# Editing a minibinder against an Enterobacter DUF5405 protein

The target was a DUF5405 domain-containing protein from Enterobacter, or possibly one domain of it.

Target sequence: MKLNIEVGSKYVITGTKFDLVLSEKKTVTDEKSKNFGNEIVSRLGYFSTFDKLVKELCHKEILESEAQSLAELKTHIDDLSIELAEGVNDFLERAQ

The starting design was a helical minibinder of 63 residues: SDLFEEKDRLMKIYEEQGEEAFKKALEEIKAAGMGKEATLLAMMVYSRKNGEDEAIEFLKKFL

Backbone model:
């Protein structure tokens, strides 16, 4: 089974022969683009292990958070962790 | 955060006490109602030690 873990609607985790790949899903907003209105996948980084990928994803979400308090930030990261867990579980169910 | 603290705890269990102790720790997390968290933690720890393909096979049997 080729690795394909959907994390919420925003991210996907895939694999090459050597690395794990974290990618972001974006909707093209440039009206002149042939992909206008379509979803594209942009690579964010390559990781040797799954735990390093998860750490970087959490770090990105912390840096990009619009949270107004530590409590809101914690809730946001907890929600991301649930989405990660759901993504792994959904992938495993498909691989059965 | 709590996720990475738990990951480090389970990693230490795996390294110091072995895979059977690690499985027991995961079962305790599942029994506490945190089954999805246990799956994510298992993927993080087991893949670090054994690789992604092995972690997937482990999780199919554990789940």

The site was mostly helical. The target offered hydrophobic side chains at F50, V54, L84, V88, F91 and L92, charges at D51, K55 and E86, and a strand residue, L20.

All structures and outcomes here were computed by modelling the complex and assessing its interface, and none was measured. Each variant was made from the template, meaning the best design up to that point, and compared with it. Edits always refer to the binder.

## 1. E52->I

If E52->I was introduced, binding was predicted to improve. In the binder's fourth helix, glutamate had rested against target L20, whereas isoleucine packed on target F50. A hydrocarbon side chain probably suited this nonpolar patch better than a carboxylate, which is costly to shield from water. This variant became the template.

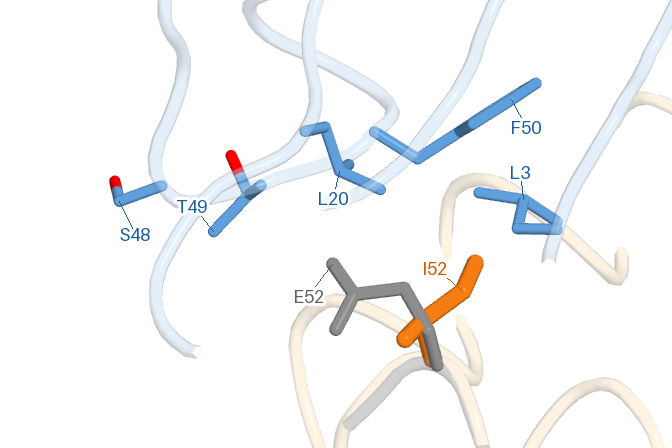
E52->I near target L3, L20 and F50, with the old side chain gray, the new one orange and target residues blue. Only one of the repeated predictions is pictured each time, with dashes for its possible hydrogen bonds; the text goes by what most predictions agree on, which may be fewer bonds.

## 2. R48->K, I52->Y and L63->A

With R48->K, I52->Y and L63->A, the binder likely ranked far below the template. Lysine, in the third helix, kept the salt bridge to target D51 but lost arginine's packing on target T49. Tyrosine traded target F50 for L20, and the binder's last residue made no steady contact in either form. Binder T39 gained target N89, while binder M43 and I56 lost target V88 and L92, respectively. Reduced hydrophobic packing may have mattered, but no single edit could be blamed. The template stayed.

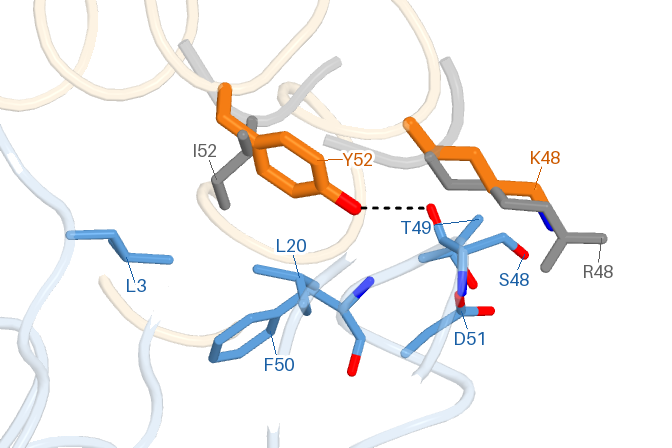
I52->Y and R48->K near target L20, T49, F50 and D51.

## 3. L3->A

Introducing L3->A sharply decreased the predicted affinity, so the edit was dropped. This first-helix leucine had only grazed target V54 and S81, and alanine made no steady contact. Such light contacts hardly explained so large an effect, although leucine may also have supported neighbouring binder side chains.

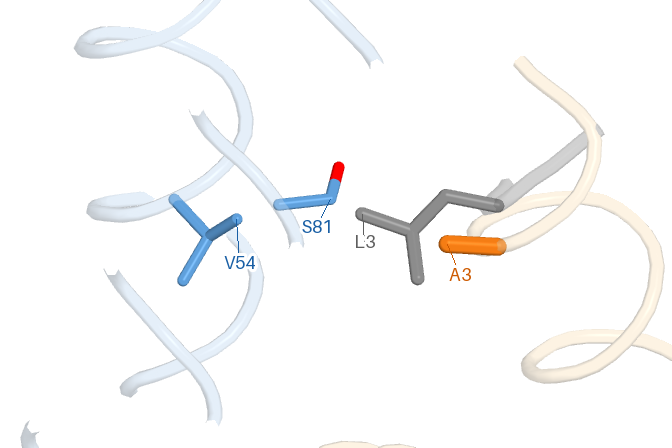
L3->A beside target V54 and S81.

## 4. T39->A

Here T39->A raised predicted binding. The third-helix threonine had packed on target V88, while alanine just brushed V88, N89 and L92. Binder K36 gave up its packing and salt bridge with target E86 to pack on N89 and form a backbone hydrogen bond there, and binder I56 lost target L92. The smaller, helix-favouring alanine may have let the helix settle more comfortably. The edit joined the template.

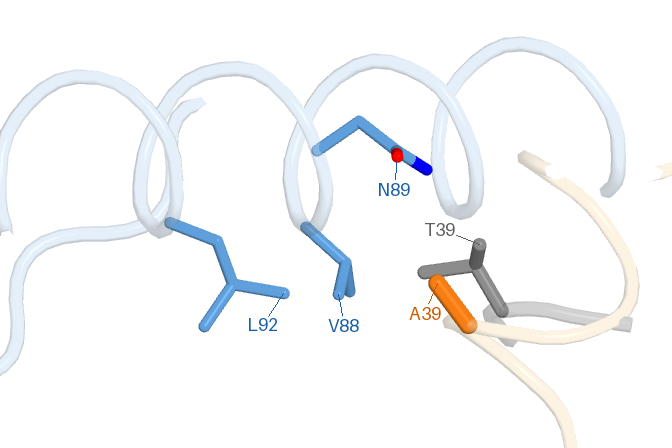
T39->A facing target V88, N89 and L92.

## 5. R48->S

If R48->S was introduced, binding was expected to stay about the same. Arginine had packed on target T49 and formed a salt bridge with D51, but serine scarcely reached either. Binder K7 gained packing on target D51 while nearing the like charge of K55. The arginine's bridge therefore seemed dispensable, perhaps because K7 also paired with D51. The template kept arginine.

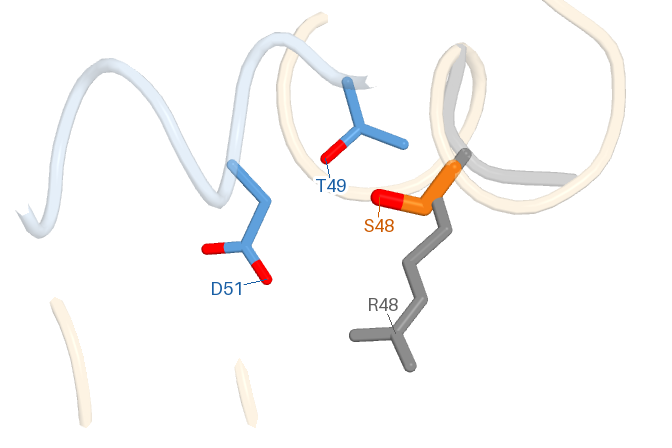
R48->S beside target T49 and D51.

## 6. L3->F

With L3->F, the binder likely ranked below the template, which remained unchanged. Phenylalanine packed on target V54 and S81, where leucine had made only glancing contact. More contact was no guarantee of a better fit: the rigid ring may have been too bulky, just as alanine may have been too small.

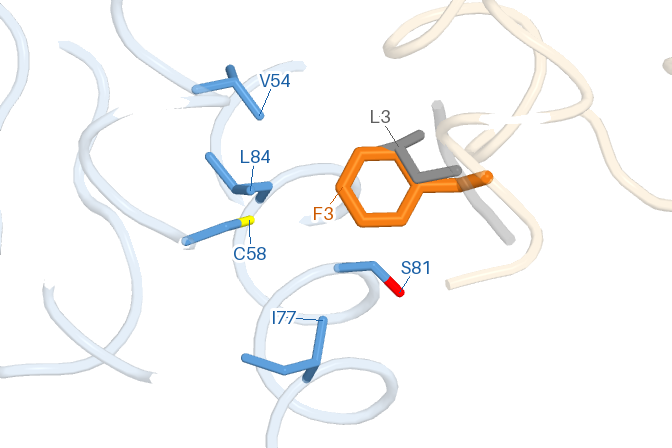
L3->F among target V54, C58, I77, S81 and L84.

## 7. K36->I

Introducing K36->I decreased the modelled affinity. Isoleucine kept the packing and backbone hydrogen bond that this third-helix lysine had made with target N89, and added packing on A85 and E86. The contacts alone did not explain the loss, but a hydrophobic group beside the acidic target E86 was plausibly a poorer match than a positive charge. Lysine stayed.

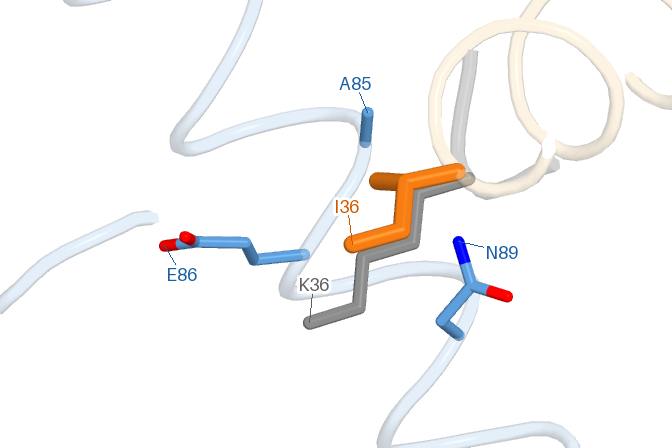
K36->I near target A85, E86 and N89.

## 8. K36->V

Here K36->V lowered predicted binding. Valine kept the backbone hydrogen bond to target N89 but packed on A85 and E86 instead of N89. Like isoleucine, it removed a charge and branched close to the backbone, a shape less favourable in helices than lysine's. Either feature could have accounted for both results, and the template was retained.

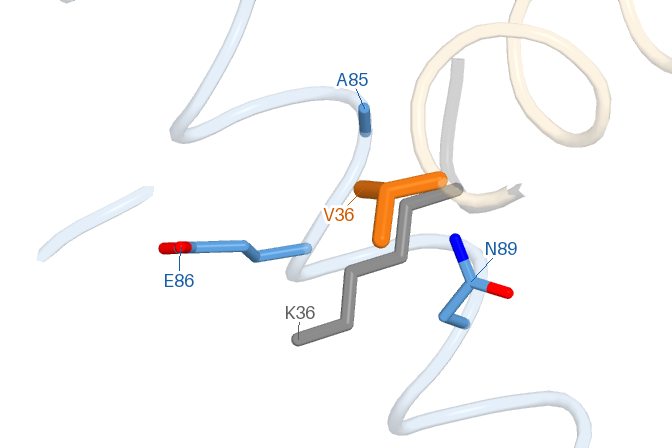
K36->V near target A85, E86 and N89.

## 9. F4->Y, L59->M and K60->M

If F4->Y, L59->M and K60->M were introduced together, binding was predicted to weaken greatly. In the first helix, tyrosine kept phenylalanine's packing on target V54 and K55, lost C58, and hydrogen-bonded to the backbone of D51 and K55. In the fourth, M59 still packed on target L92, while M60 packed on A95 and Q96 without lysine's hydrogen bond to the A95 backbone. Binder K36 also gained target A85. Burying a hydroxyl may have been costly, though its effect was not isolated. None of the edits was kept.

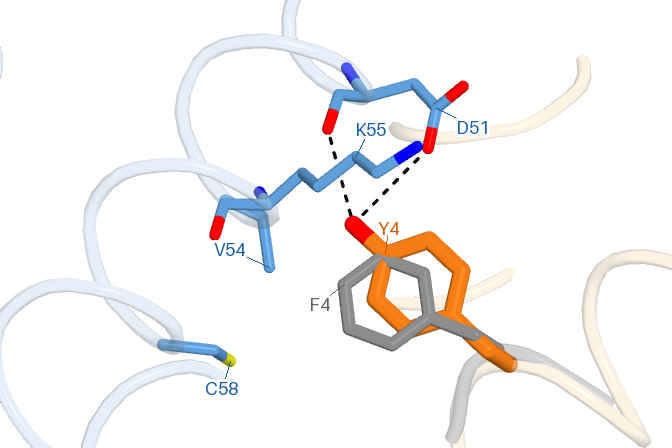
F4->Y against target D51, V54, K55 and C58.

## 10. M44->R

With M44->R, the binder likely ranked well below the template and was set aside. This third-helix methionine had packed on target F50, D51 and V54. Arginine still packed on F50 and V54 and formed a salt bridge with D51. Binder L3, K7 and K36 gained packing, but binder F4 lost target K55, and binder K36 and K60 lost their hydrogen bonds to target N89 and A95. The bridge apparently could not repay the cost of placing a charge against hydrophobic residues.

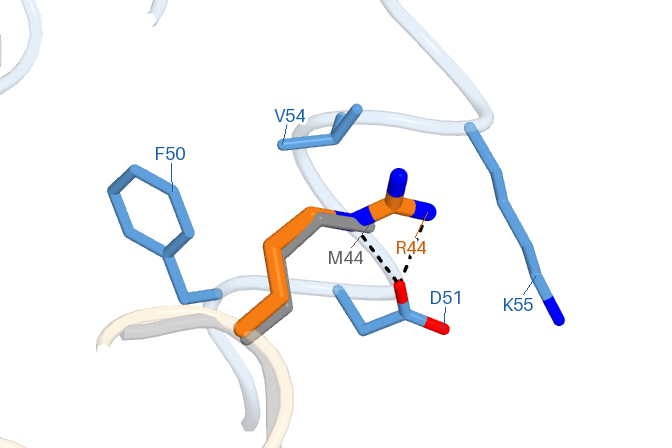
M44->R among target F50, D51, V54 and K55.

## 11. M44->K

Introducing M44->K greatly decreased the predicted affinity. The variant could not be placed on the target with confidence, so it was unclear what replaced methionine's contacts with target F50, D51 and V54. The result was consistent with this spot disfavouring a positive charge, and methionine stayed.

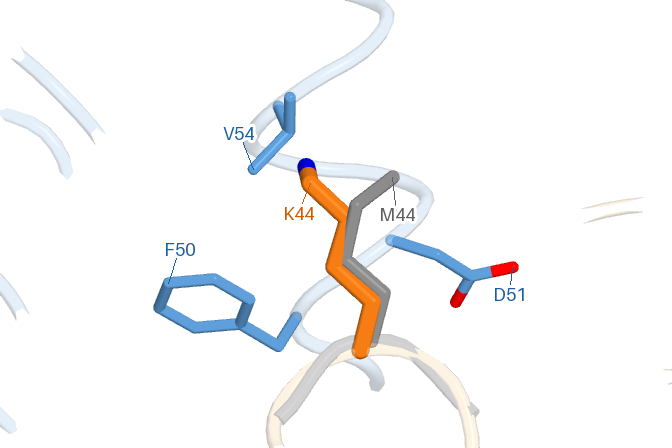
M44->K, with the variant laid onto the earlier design's pose, near target F50, D51 and V54.

## 12. L3->I, E28->A and L40->F

Here L3->I, E28->A and L40->F together lowered computed binding. Isoleucine grazed target S81 but no longer V54, and position 28, in the second helix, had no steady contact either way. In the third helix, phenylalanine added target F50 and V54 to leucine's L84 and A85. Binder R48 gained packing on target D51, but binder K7 lost its salt bridge there and binder F4 lost target K55. The larger ring may have displaced the first helix, although L3->I could also have contributed. The template stood.

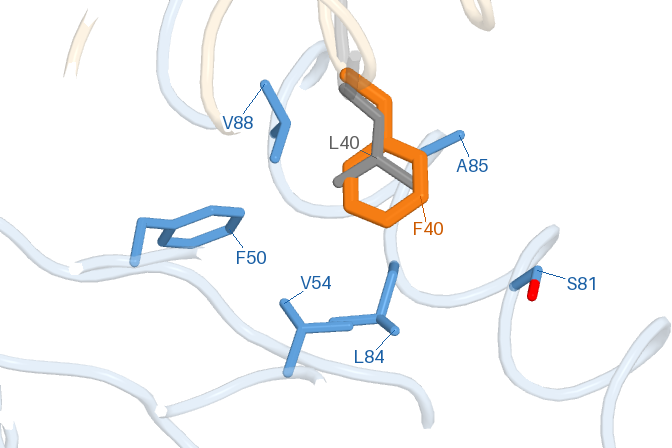
L40->F among target F50, V54, L84, A85 and V88.

## 13. I56->V

If I56->V was introduced, binding was expected to change little. Both side chains packed on target M1 and F91 from the fourth helix, and binder I52 gained a contact with target L3. Isoleucine's extra carbon seemed unnecessary for covering this patch, but with no clear advantage for valine, the template kept it.

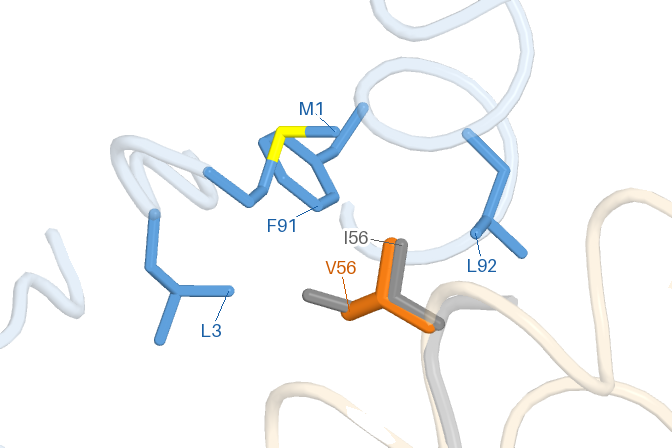
I56->V near target M1, L3, F91 and L92.

## 14. A39->L, K60->W and L63->N

With A39->L, K60->W and L63->N, the binder likely ranked below the template. L39 packed on target N89, and binder K36 lost both its packing and its backbone hydrogen bond there. Tryptophan spread over target L92, A95 and Q96, hydrogen-bonding to the backbone of L92 rather than A95. Asparagine brushed target N89 but no longer L92. Bulk at position 39 may have undone what alanine had allowed, though the edits were not separated. All were discarded.

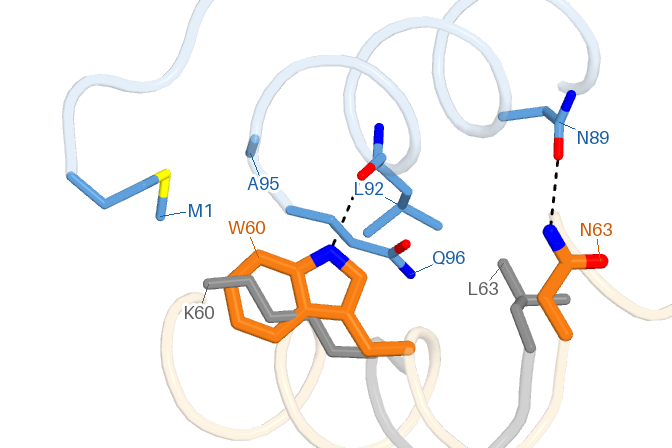
K60->W and L63->N near target N89, L92, A95 and Q96.

## 15. K7->Y, R48->S and L63->Q

Introducing K7->Y, R48->S and L63->Q increased the predicted affinity. In the first helix, tyrosine replaced lysine's salt bridge to target D51 with a hydrogen bond and packed on D51 and K55. Serine also hydrogen-bonded to D51, while glutamine, like leucine, only skimmed target N89 and L92.

Binder L3 now packed on target S81, and binder S47 hydrogen-bonded to the backbone of target F50. Binder M44 lost target F50, and binder K60 lost its hydrogen bond to target A95. Neutral donors may have satisfied D51 without bringing positive charge near target K55. R48->S alone had made little difference, but no edit could be credited individually. All three entered the template.

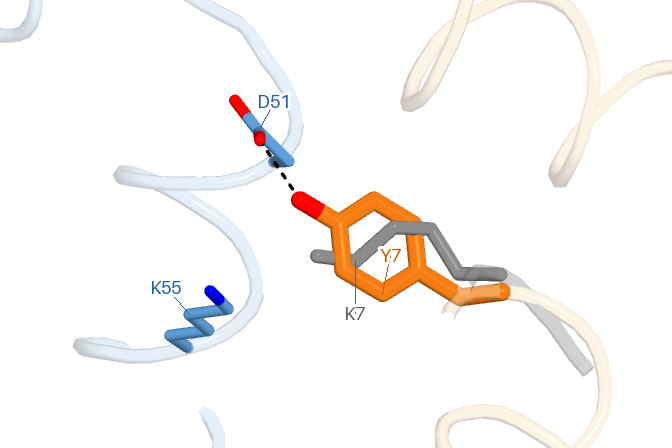
K7->Y beside target D51 and K55.

## 16. L3->I, M44->Q and S48->K

Here L3->I, M44->Q and S48->K steeply lowered predicted binding. Isoleucine still packed on target S81, glutamine added target F50 to methionine's D51 and V54, and lysine swapped serine's hydrogen bond to D51 for a salt bridge. Meanwhile, binder F4, Y7 and L40 lost packing on target V54, K55 and F50, respectively. A polar residue at position 44 was a plausible cause, given the arginine and lysine results, but was not isolated. The template was kept.

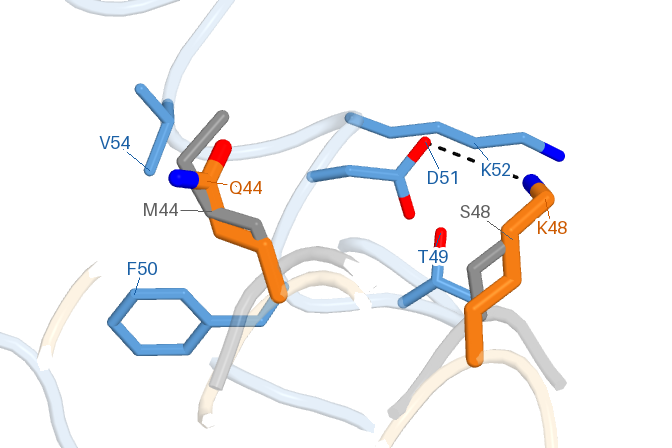
M44->Q and S48->K near target T49, F50, D51 and V54.

## 17. Y7->F, K49->Q and Q63->R

If Y7->F, K49->Q and Q63->R were introduced, binding was predicted to weaken. Phenylalanine still packed on target D51 but lost tyrosine's hydrogen bond and its contact with K55. Position 49, in the third helix, had no steady contact before or after, and arginine packed on target L92 and E93. Binder S48 also lost its hydrogen bond to target D51, and binder L3 its packing on target S81. Leaving the D51 carboxylate short of donors may have outweighed the new terminal packing. These edits were not carried forward.

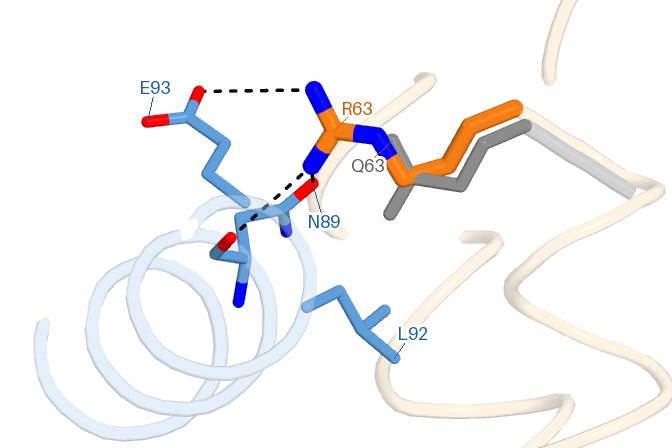
Q63->R near target N89, L92 and E93.

## 18. F4->M, E37->Q and S48->D

With F4->M, E37->Q and S48->D, the binder likely ranked alongside the template, which was retained. Methionine kept target K55 but lost V54 and C58, and third-helix position 37 still just grazed target A85. Aspartate replaced serine's hydrogen bond by packing against the like-charged target D51, and binder L40 lost target F50. These mostly unfavourable-looking changes did not explain the even result, and the edits may have offset one another.

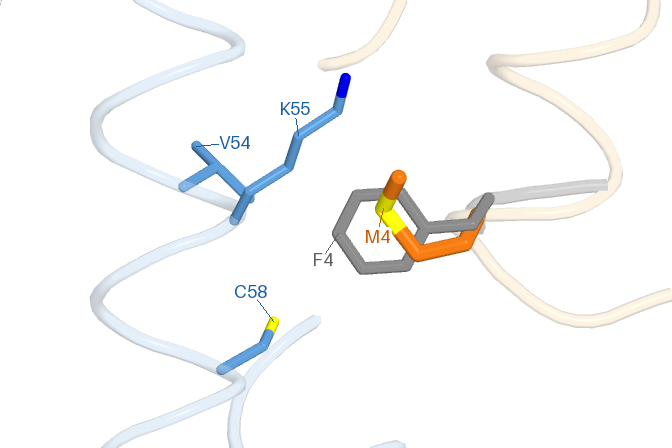
F4->M beside target V54, K55 and C58.

## 19. S47->F

Introducing S47->F strongly decreased the computed affinity, and the edit was rejected. This third-helix serine had hydrogen-bonded to the backbone of target F50, whereas phenylalanine packed on target L20, T49 and F50. Binder M44 and I52 gained target F50 and L3, but binder L3, Y7 and L40 lost target S81, K55 and F50, respectively. The ring probably acted as a wedge while depriving the target backbone of a partner.

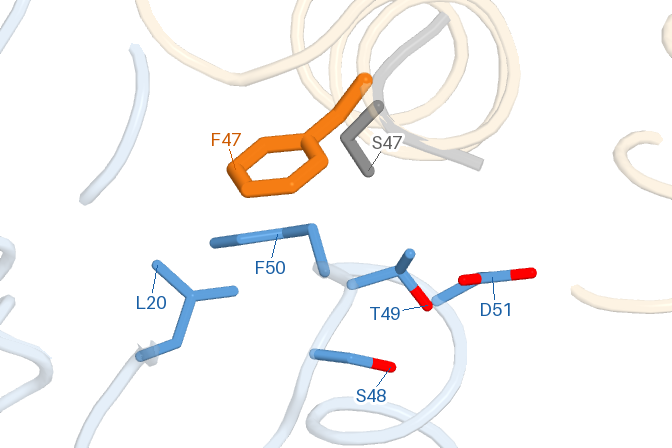
S47->F near target L20, S48, T49, F50 and D51.

## The final design and what the target wants

The best design was variant 15, which carried K7->Y, T39->A, R48->S, E52->I and L63->Q. It was predicted to bind far better than the start, with a confidently modelled interface.

Final sequence: SDLFEEYDRLMKIYEEQGEEAFKKALEEIKAAGMGKEAALLAMMVYSSKNGIDEAIEFLKKFQ

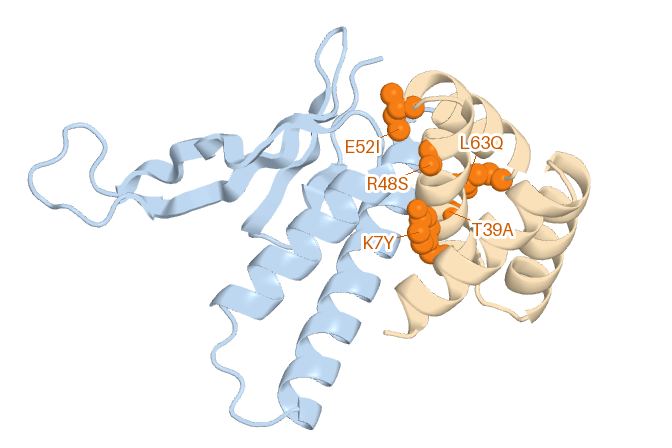
The final complex, with the target pale blue, the binder pale orange and side chains that differ from the start as orange spheres.

The predictions favoured hydrophobic side chains of moderate size over the target's F50, V54, L84 and L20, supplied by binder L40, M43, M44 and I52. Binder F4 covered target V54, K55 and C58, and binder L3 fared better than a smaller or larger replacement. Binder I56, for which valine also served, joined L59 and K60 along target F91, L92 and A95.

Around target D51, the favoured design used neutral hydrogen-bond donors at binder Y7 and S48, although position 48 appeared tolerant. The predictions also preferred small residues at binder positions 39 and 47, with S47 reaching the target's F50 backbone, and lysine at position 36 beside target N89.

They argued against a positive charge, and possibly any polar group, at binder position 44, against branched hydrophobic residues at 36, and against phenylalanine at 3 or 47. Added contacts and salt bridges often accompanied weaker predicted binding, so matching each side chain's size and polarity to its surroundings was the better guide.